# A nanobody against the protein component of ribonuclease P

The target, the protein component of ribonuclease P from Betaproteobacteria, poses a mixed chemical problem. Much of the site is alanine, proline and other nonpolar residues, spread over helices, strands and loops, with arginines among them. A binder has to cover a greasy surface built largely from small side chains while accommodating positive charge.

Target sequence: MTSLTPARIRGSAHYRLRGTGAFEAVFRAGRRIDGRFLQLVAAPALRSPGRVGYVIGGKAIPRAVDRNRLRRRLRETLRAARPAIAIYDVIVRVKGAVATGEIHAAAAEGPVLVEKLLAARIP

Starting nanobody: QVQLQESGGGLVQAGGSLRLSCAASGSSISIYVMGWYRQAPGKQRELVAVIDGDITNNADSVKGRFTISRDNAKNTVYLQMDSLRPEDTAVYYCNATLRTRPPVQYWGQGTQVTVSS

Predicted starting complex, target first:
Amino acid sequence: MTSLTPARIRGSAHYRLRGTGAFEAVFRAGRRIDGRFLQLVAAPALRSPGRVGYVIGGKAIPRAVDRNRLRRRLRETLRAARPAIAIYDVIVRVKGAVATGEIHAAAAEGPVLVEKLLAARIP
Amino acid sequence: QVQLQESGGGLVQAGGSLRLSCAASGSSISIYVMGWYRQAPGKQRELVAVIDGDITNNADSVKGRFTISRDNAKNTVYLQMDSLRPEDTAVYYCNATLRTRPPVQYWGQGTQVTVSS
């Protein structure tokens, strides 16, 4: 089994975007990639590794269990995209209402949006 | 593979300006995340500015003073450095990063910038 340091990699705090200023900087400068339920906002990171933030509000998803399900699925998606995704500071946000029956579909957008970011050769 | 050659470094008084150029050959810069790093004696190499398409980002220490730009027709990336300070003294390196899995980076040889007080 080849692992670079599982404890450091498993810790979400190491990769967490923190503070309103950091979120604002990504929203201000970042490239936006839209799905039906989610938006991915990505700006080139200035510090290695790039950090990830999540915006999953109660207005969009009223039940905490649903928000936690979606958040966990998205964390898994971003973790699996490392190290390539770590050249960016990334925010994943919910755009509008997501019903309980739609949580799986929303989560499934994560990998699609990540692939659009990493494959893009946009001027 | 892309080859990078920096130029434009030199000695300048504090408050002055320099423009660094990074000429690329072998591949178009348009497919890379391009960046400028610097390394002062005894310090770690640090990212100063980065450009990905038309999106830019700058380190806090140089915000408002340094501007990264690109000219795809000349296959060249620039770093305009204004209001230079002695602490900006470093070797400046151009970097091209390809968004592959894993990312692949290419480096120039560096150009010395020395800011006298």

The structures are models, and every gain, loss or tie in binding comes from computation rather than measurement. Residues are numbered sequentially along each chain, without an antibody numbering scheme. Each trial puts one mutation into the parent, the best design up to that point.

## CDR2 at the target's P44

Trial 1 is I55P, in CDR2, where the isoleucine rests against the target's P44. Predicted affinity is much lower, and the variant cannot be placed reliably on the target. Proline shortens the side chain, removes a backbone NH and restricts the backbone, so it may cost both the contact and the shape of the loop.

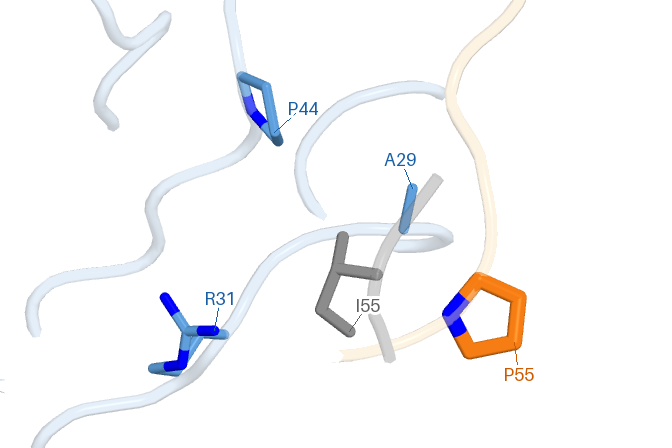
I55P laid onto the parent's pose near the target's A29, R31 and P44, with the old side chain gray, the new one orange and target residues blue. In every panel, a dashed line is a polar contact in that particular model; some don't hold up in repeat predictions, and the text doesn't count them.

## CDR3 along the target's helices

Trial 2 makes R99S. This CDR3 arginine lies against the target's I87 and Y88 and hydrogen-bonds to Y88, but it also sits close to two like charges, the target's R31 and R121. The result is a large predicted loss, with no dependable binding geometry. Serine removes any repulsion, but is probably too short to replace the arginine's contacts.

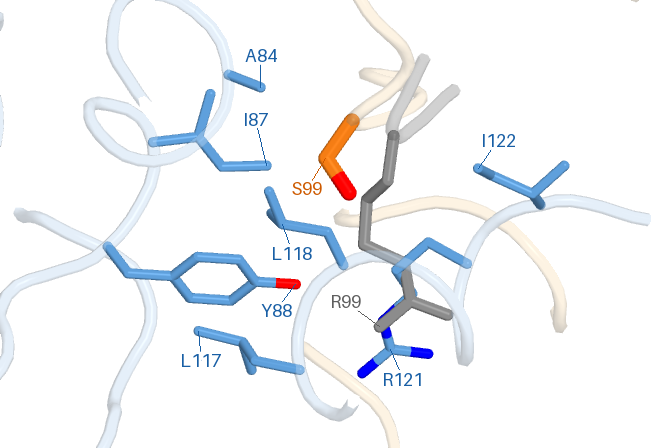
R99S with the target's I87, Y88, L118 and R121.

In trial 3, R99Y puts an aromatic residue in the same spot beside the target's I87 and Y88. Predicted affinity falls sharply, and the model finds no convincing arrangement. Bulk and a hydroxyl do not appear to substitute for a flexible chain with a charged tip.

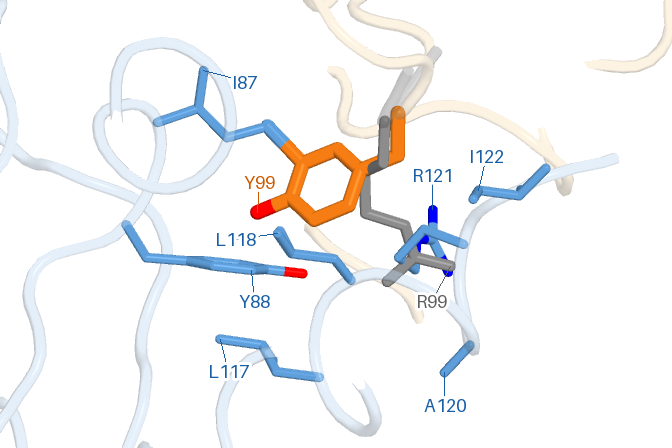
R99Y beside the target's I87, Y88, L117 and R121.

Trial 4 is R101N, which replaces a CDR3 arginine that forms a salt bridge with the target's E115. Predicted affinity is higher, and this variant becomes the parent. The asparagine settles against the target's A84, while the binder's R99 loses both its close approach to the target's R31 and its hydrogen bond to Y88. A compact residue may seat the loop better and ease repulsion, which would be worth more than the salt bridge.

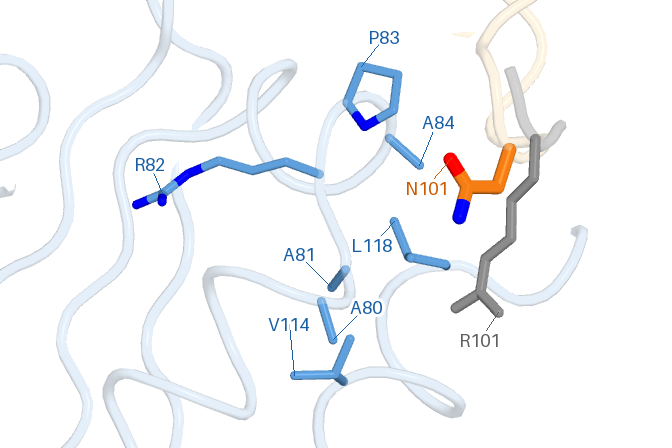
R101N among the target's A80, P83, A84 and L118.

## CDR2 at the target's R31 and Y88

Trial 5 tests D52Y. The aspartate makes a backbone hydrogen bond and a salt bridge with the target's R31, and both touches and hydrogen-bonds to the target's Y88. A large predicted loss follows, with no trustworthy model of the complex. Tyrosine probably crowds a spot suited to a short hydrogen-bond acceptor, and it removes a negative charge from beside an arginine.

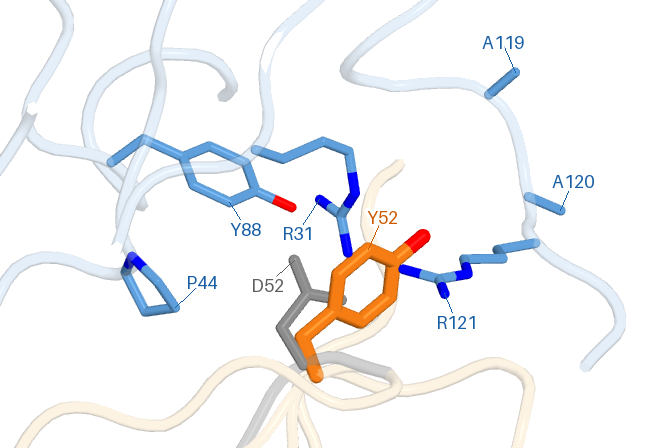
D52Y laid onto the parent's pose near the target's R31, P44 and Y88.

## CDR3 at the target's P83 and A84

Trial 6, N101L, swaps the asparagine lying against the target's A84 for a nonpolar residue of similar size. Predicted affinity is far lower, and the variant's placement is uncertain. Leucine might seem a natural partner for alanine, so the loss suggests that the amide's polarity or flat shape matters.

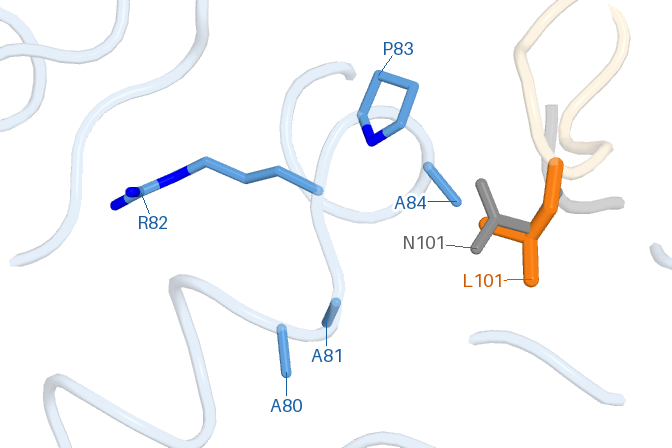
N101L near the target's A81, P83 and A84.

In trial 7, P103T changes a CDR3 proline that contacts the target's P83, A84 and I87. This is a predicted loss. Threonine keeps only the P83 contact, and the binder's R99 and N101 come away from the target's Y88 and A84, respectively. New contacts, from the binder's P102 to the target's A84 and I87 and from its D52 to the target's P44, do not compensate. The proline ring likely serves as both a nonpolar surface and a brace for the loop.

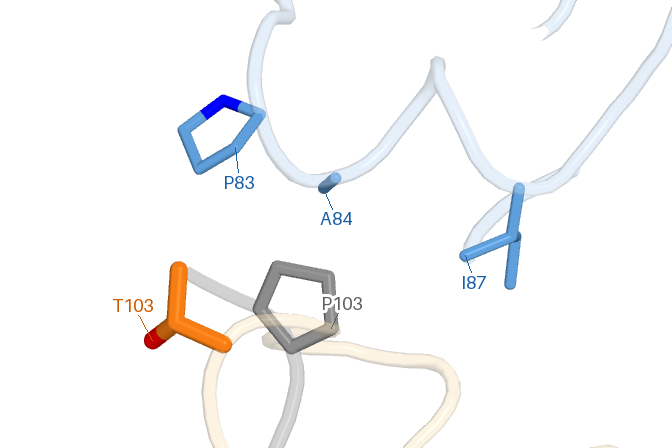
P103T with the target's P83, A84 and I87.

## CDR1 at the target's C-terminal tail

Trial 8 is S30D, at a CDR1 serine that only grazes the target's R121. It brings a predicted gain and is carried forward, so the parent now holds S30D and R101N. The aspartate lies against R121 and forms a salt bridge with it. Giving that positive charge a complementary partner is the likely source of the gain.

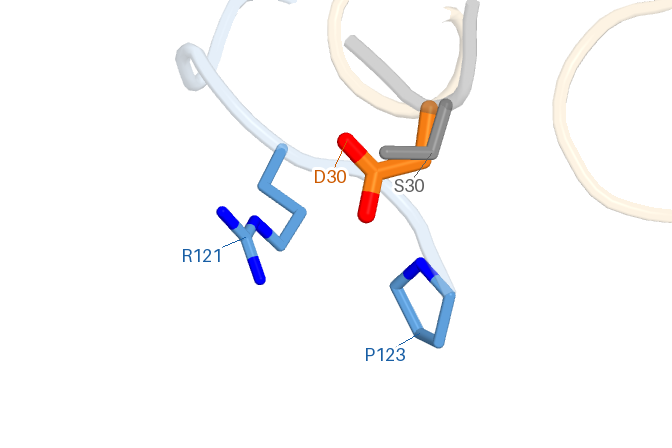
S30D beside the target's R121 and P123.

## CDR3 between helix and tail

Trial 9 makes P102V, at a CDR3 proline that just brushes the target's P83. Predicted affinity drops steeply, and no reliable pose emerges. So light a contact does not explain the loss. More plausibly, the proline holds the backbone in a shape that presents its neighbours to the target.

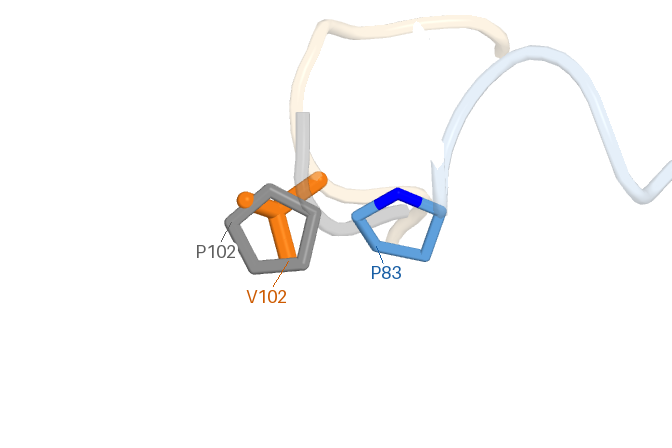
P102V next to the target's P83.

Trial 10 is N101Y. In the current parent, the asparagine both touches the target's A84 and hydrogen-bonds to its backbone. The predicted loss is large, and the binding geometry is unresolved. Taken with leucine and the original arginine, this suggests that the position favors a small amide able to reach the target's main chain at close range.

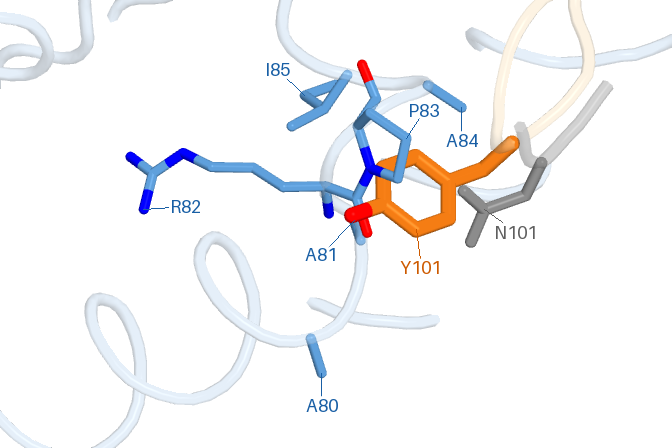
N101Y laid onto the parent's pose near the target's R82, P83 and A84.

Trial 11 tries R99K. The arginine now lies against the target's I87, Y88, L118 and I122, and hydrogen-bonds to the backbone of A119 and A120. Predicted affinity is essentially unchanged, and the parent keeps its arginine. Lysine contacts the target's I87, Y88 and A120, with hydrogen bonds to Y88 and the backbone of L117 and A119. Either residue can apparently lay a long aliphatic stem across the nonpolar surface and deliver a positively charged donor to backbone carbonyls.

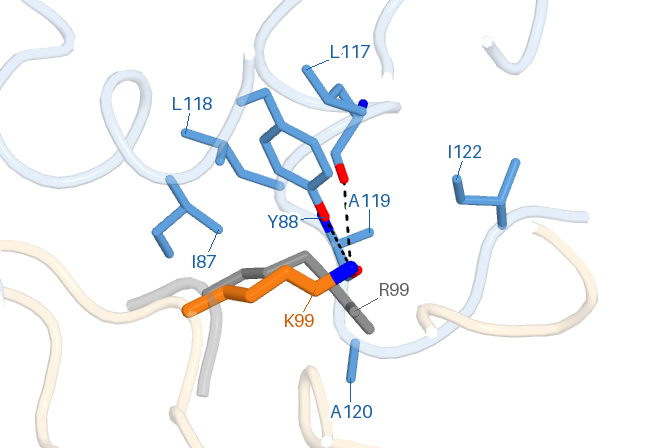
R99K with the target's I87, Y88, L117, A119 and A120.

## CDR1 and CDR2 beside the target's arginines

Trial 12 makes I31M in CDR1, where the isoleucine has only glancing contact with the target's A120 and R121. Predicted affinity stays about level, and the mutation is not kept. Methionine makes fuller contact with R121, but nonpolar contact with a mobile arginine probably adds little.

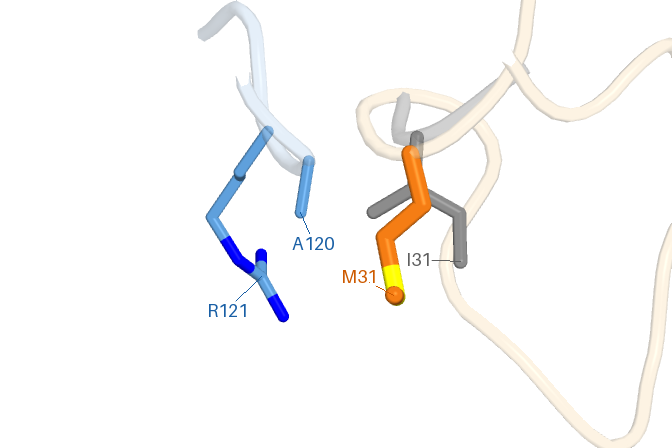
I31M near the target's A120 and R121.

Trial 13 repeats D52Y in the parent that carries S30D. Here the binder's D52 has its backbone hydrogen bond with the target's R31 and its contact and hydrogen bond with Y88, though no salt bridge. Predicted affinity is again much lower, with no credible pose. The loss thus recurs without a salt bridge to break, which points toward size and hydrogen-bond geometry as likely causes.

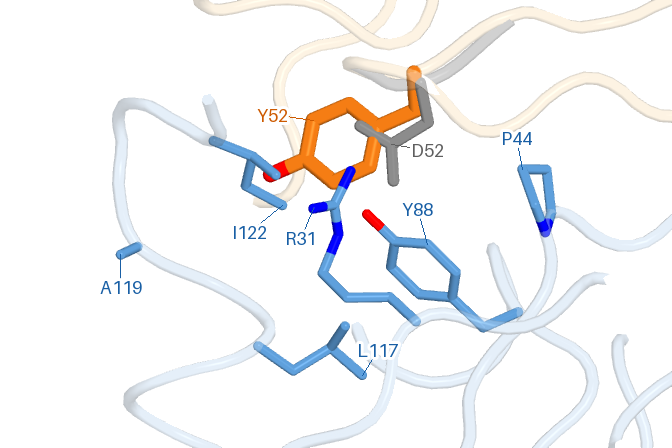
D52Y laid onto the parent's pose near the target's R31, P44, Y88 and I122.

## CDR3 at the target's I87

In trial 14, P103G removes the ring that lies across the target's P83, A84 and I87. The outcome is a large predicted loss. Glycine makes no consistent contact, the binder's R99 leaves the target's I87 and Y88, and the binder's N101 leaves A84. New contacts appear elsewhere: the binder's D30 and R70 hydrogen-bond to the backbone of the target's I122 and P123, respectively, and its I55 meets the target's G30. The nanobody seems to shift once CDR3 loses its hold, consistent with the milder loss from threonine, which retains some contact.

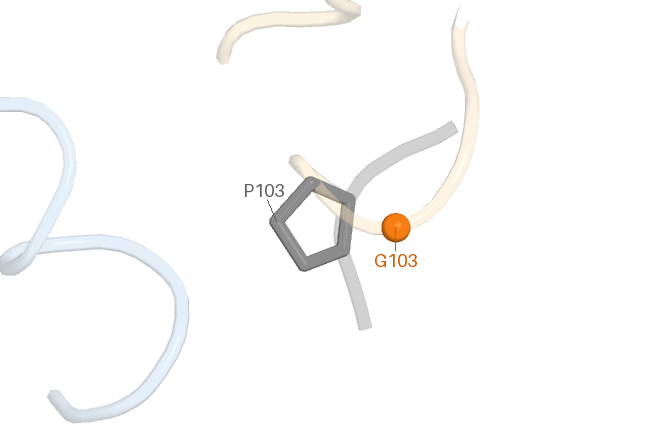
P103G with the parent laid onto the new pose and no target residue close enough to draw.

Trial 15, R99I, replaces the arginine that spans the target's I87 and Y88 and the backbone of A119 and A120. Predicted affinity is far lower. Isoleucine touches the target's A84, I87 and R121, but its side chain cannot make hydrogen bonds, and the binder's D52 also loses its backbone bond with the target's R31. Nonpolar contact alone appears insufficient here.

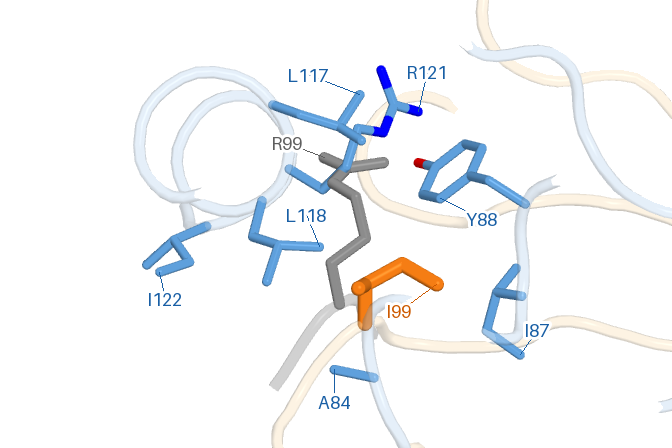
R99I among the target's A84, I87, Y88 and R121.

## The base of CDR2

Trial 16 is V50S, at a valine that sits against the target's P44. It gives a large predicted loss and leaves the pose in doubt. Serine is smaller and polar, so it probably leaves the proline ring poorly covered and puts a hydroxyl where carbon fits better.

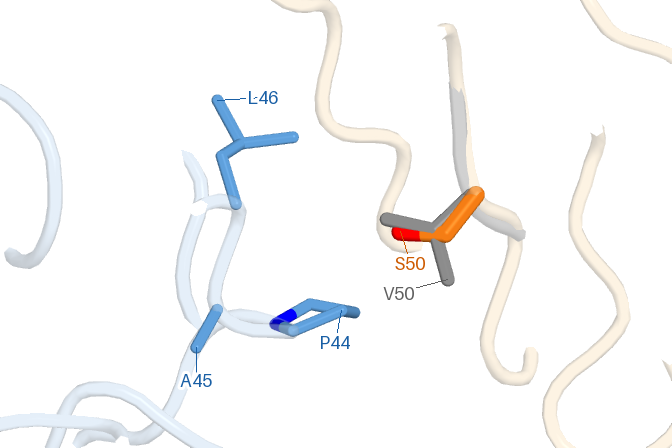
V50S laid onto the parent's pose near the target's P44, A45 and L46.

## Contacts around the target's Y88 and tail

Trial 17 makes R99F, again at the arginine that contacts the target's I87, Y88, L118 and I122 and bonds to the tail's backbone. Predicted affinity is much lower, and the complex cannot be modelled with confidence. Phenylalanine, like tyrosine, is rigid and uncharged. Of the replacements tried here, only lysine preserves predicted affinity, which argues for length, flexibility and a cationic donor together.

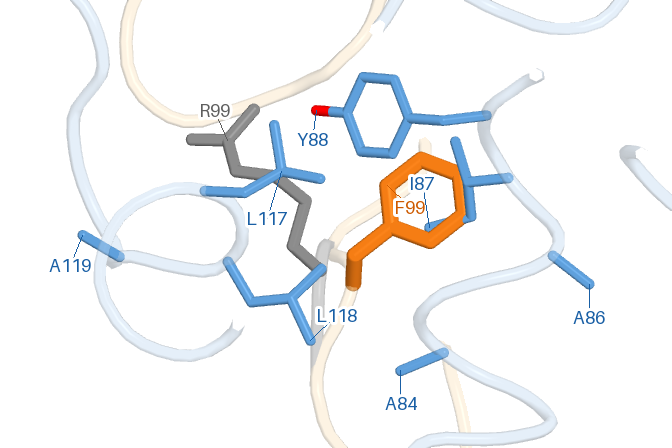
R99F laid onto the parent's pose near the target's I87, Y88, L118 and A119.

In trial 18, D30N neutralizes the aspartate that forms a salt bridge with the target's R121. Predicted affinity is lower. Asparagine only skims the target's R121 and P123, and the salt bridge is gone. Because the two side chains are nearly the same size, charge is the likely reason aspartate fares better than both asparagine and the original serine.

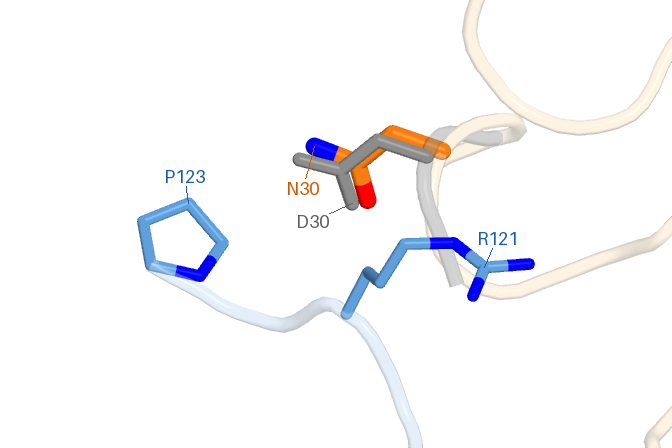
D30N beside the target's R121 and P123.

Trial 19 is L98I, at a CDR3 leucine with marginal contact to the target's I87. The predicted loss is large. Isoleucine has no persistent target contact, and the binder's D52 loses its backbone bond with the target's R31. The binder's R99 regains a hydrogen bond to the target's Y88 but moves close to the like charge of R31. Branching nearer the backbone may alter the loop enough to misplace this neighbouring arginine.

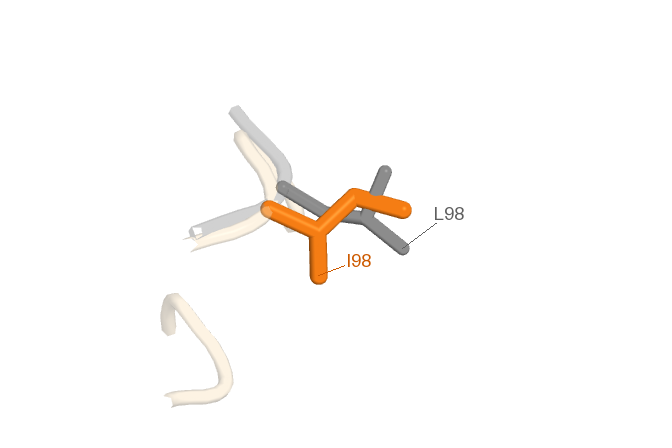
L98I, with no target residue close enough to draw.

## The interface as a whole

The best design carries S30D and R101N. Its predicted affinity is much higher than that of the starting nanobody, and the modelled interface is moderately confident.

Final nanobody: QVQLQESGGGLVQAGGSLRLSCAASGSSIDIYVMGWYRQAPGKQRELVAVIDGDITNNADSVKGRFTISRDNAKNTVYLQMDSLRPEDTAVYYCNATLRTNPPVQYWGQGTQVTVSS

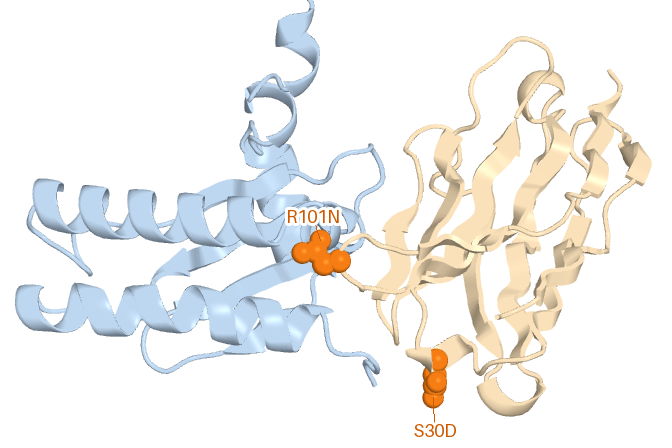
The final complex, with the target pale blue, the binder pale orange and the side chains changed by S30D and R101N as orange spheres.

The predictions favor a binder that covers the nonpolar patches closely and places a few polar groups precisely. In CDR3, they favor a long, flexible cation at 99, either arginine or lysine, to cross the target's I87 and Y88 and reach the tail's backbone. A small amide at 101 suits the target's A84, and proline at 103 covers P83, A84 and I87. The binder's L98 and P102 are worth keeping despite their slight contacts, probably because they shape the loop.

In CDR1, the predictions favor a negative charge at 30 to pair with the target's R121, while 31 accepts isoleucine or methionine. In CDR2, they favor aspartate at 52 against the target's R31 and Y88, and nonpolar V50 and I55 around the target's P44. The binder's L47 and N57 also contact the target's L46, and N57 bonds to the backbone of P44, though neither position is tested.

The changes to avoid, by these predictions, are short, aromatic or purely nonpolar residues at 99, larger side chains at 101, tyrosine at 52, serine at 50, proline at 55, loss of the charge at 30, and substitutions likely to loosen or reshape CDR3.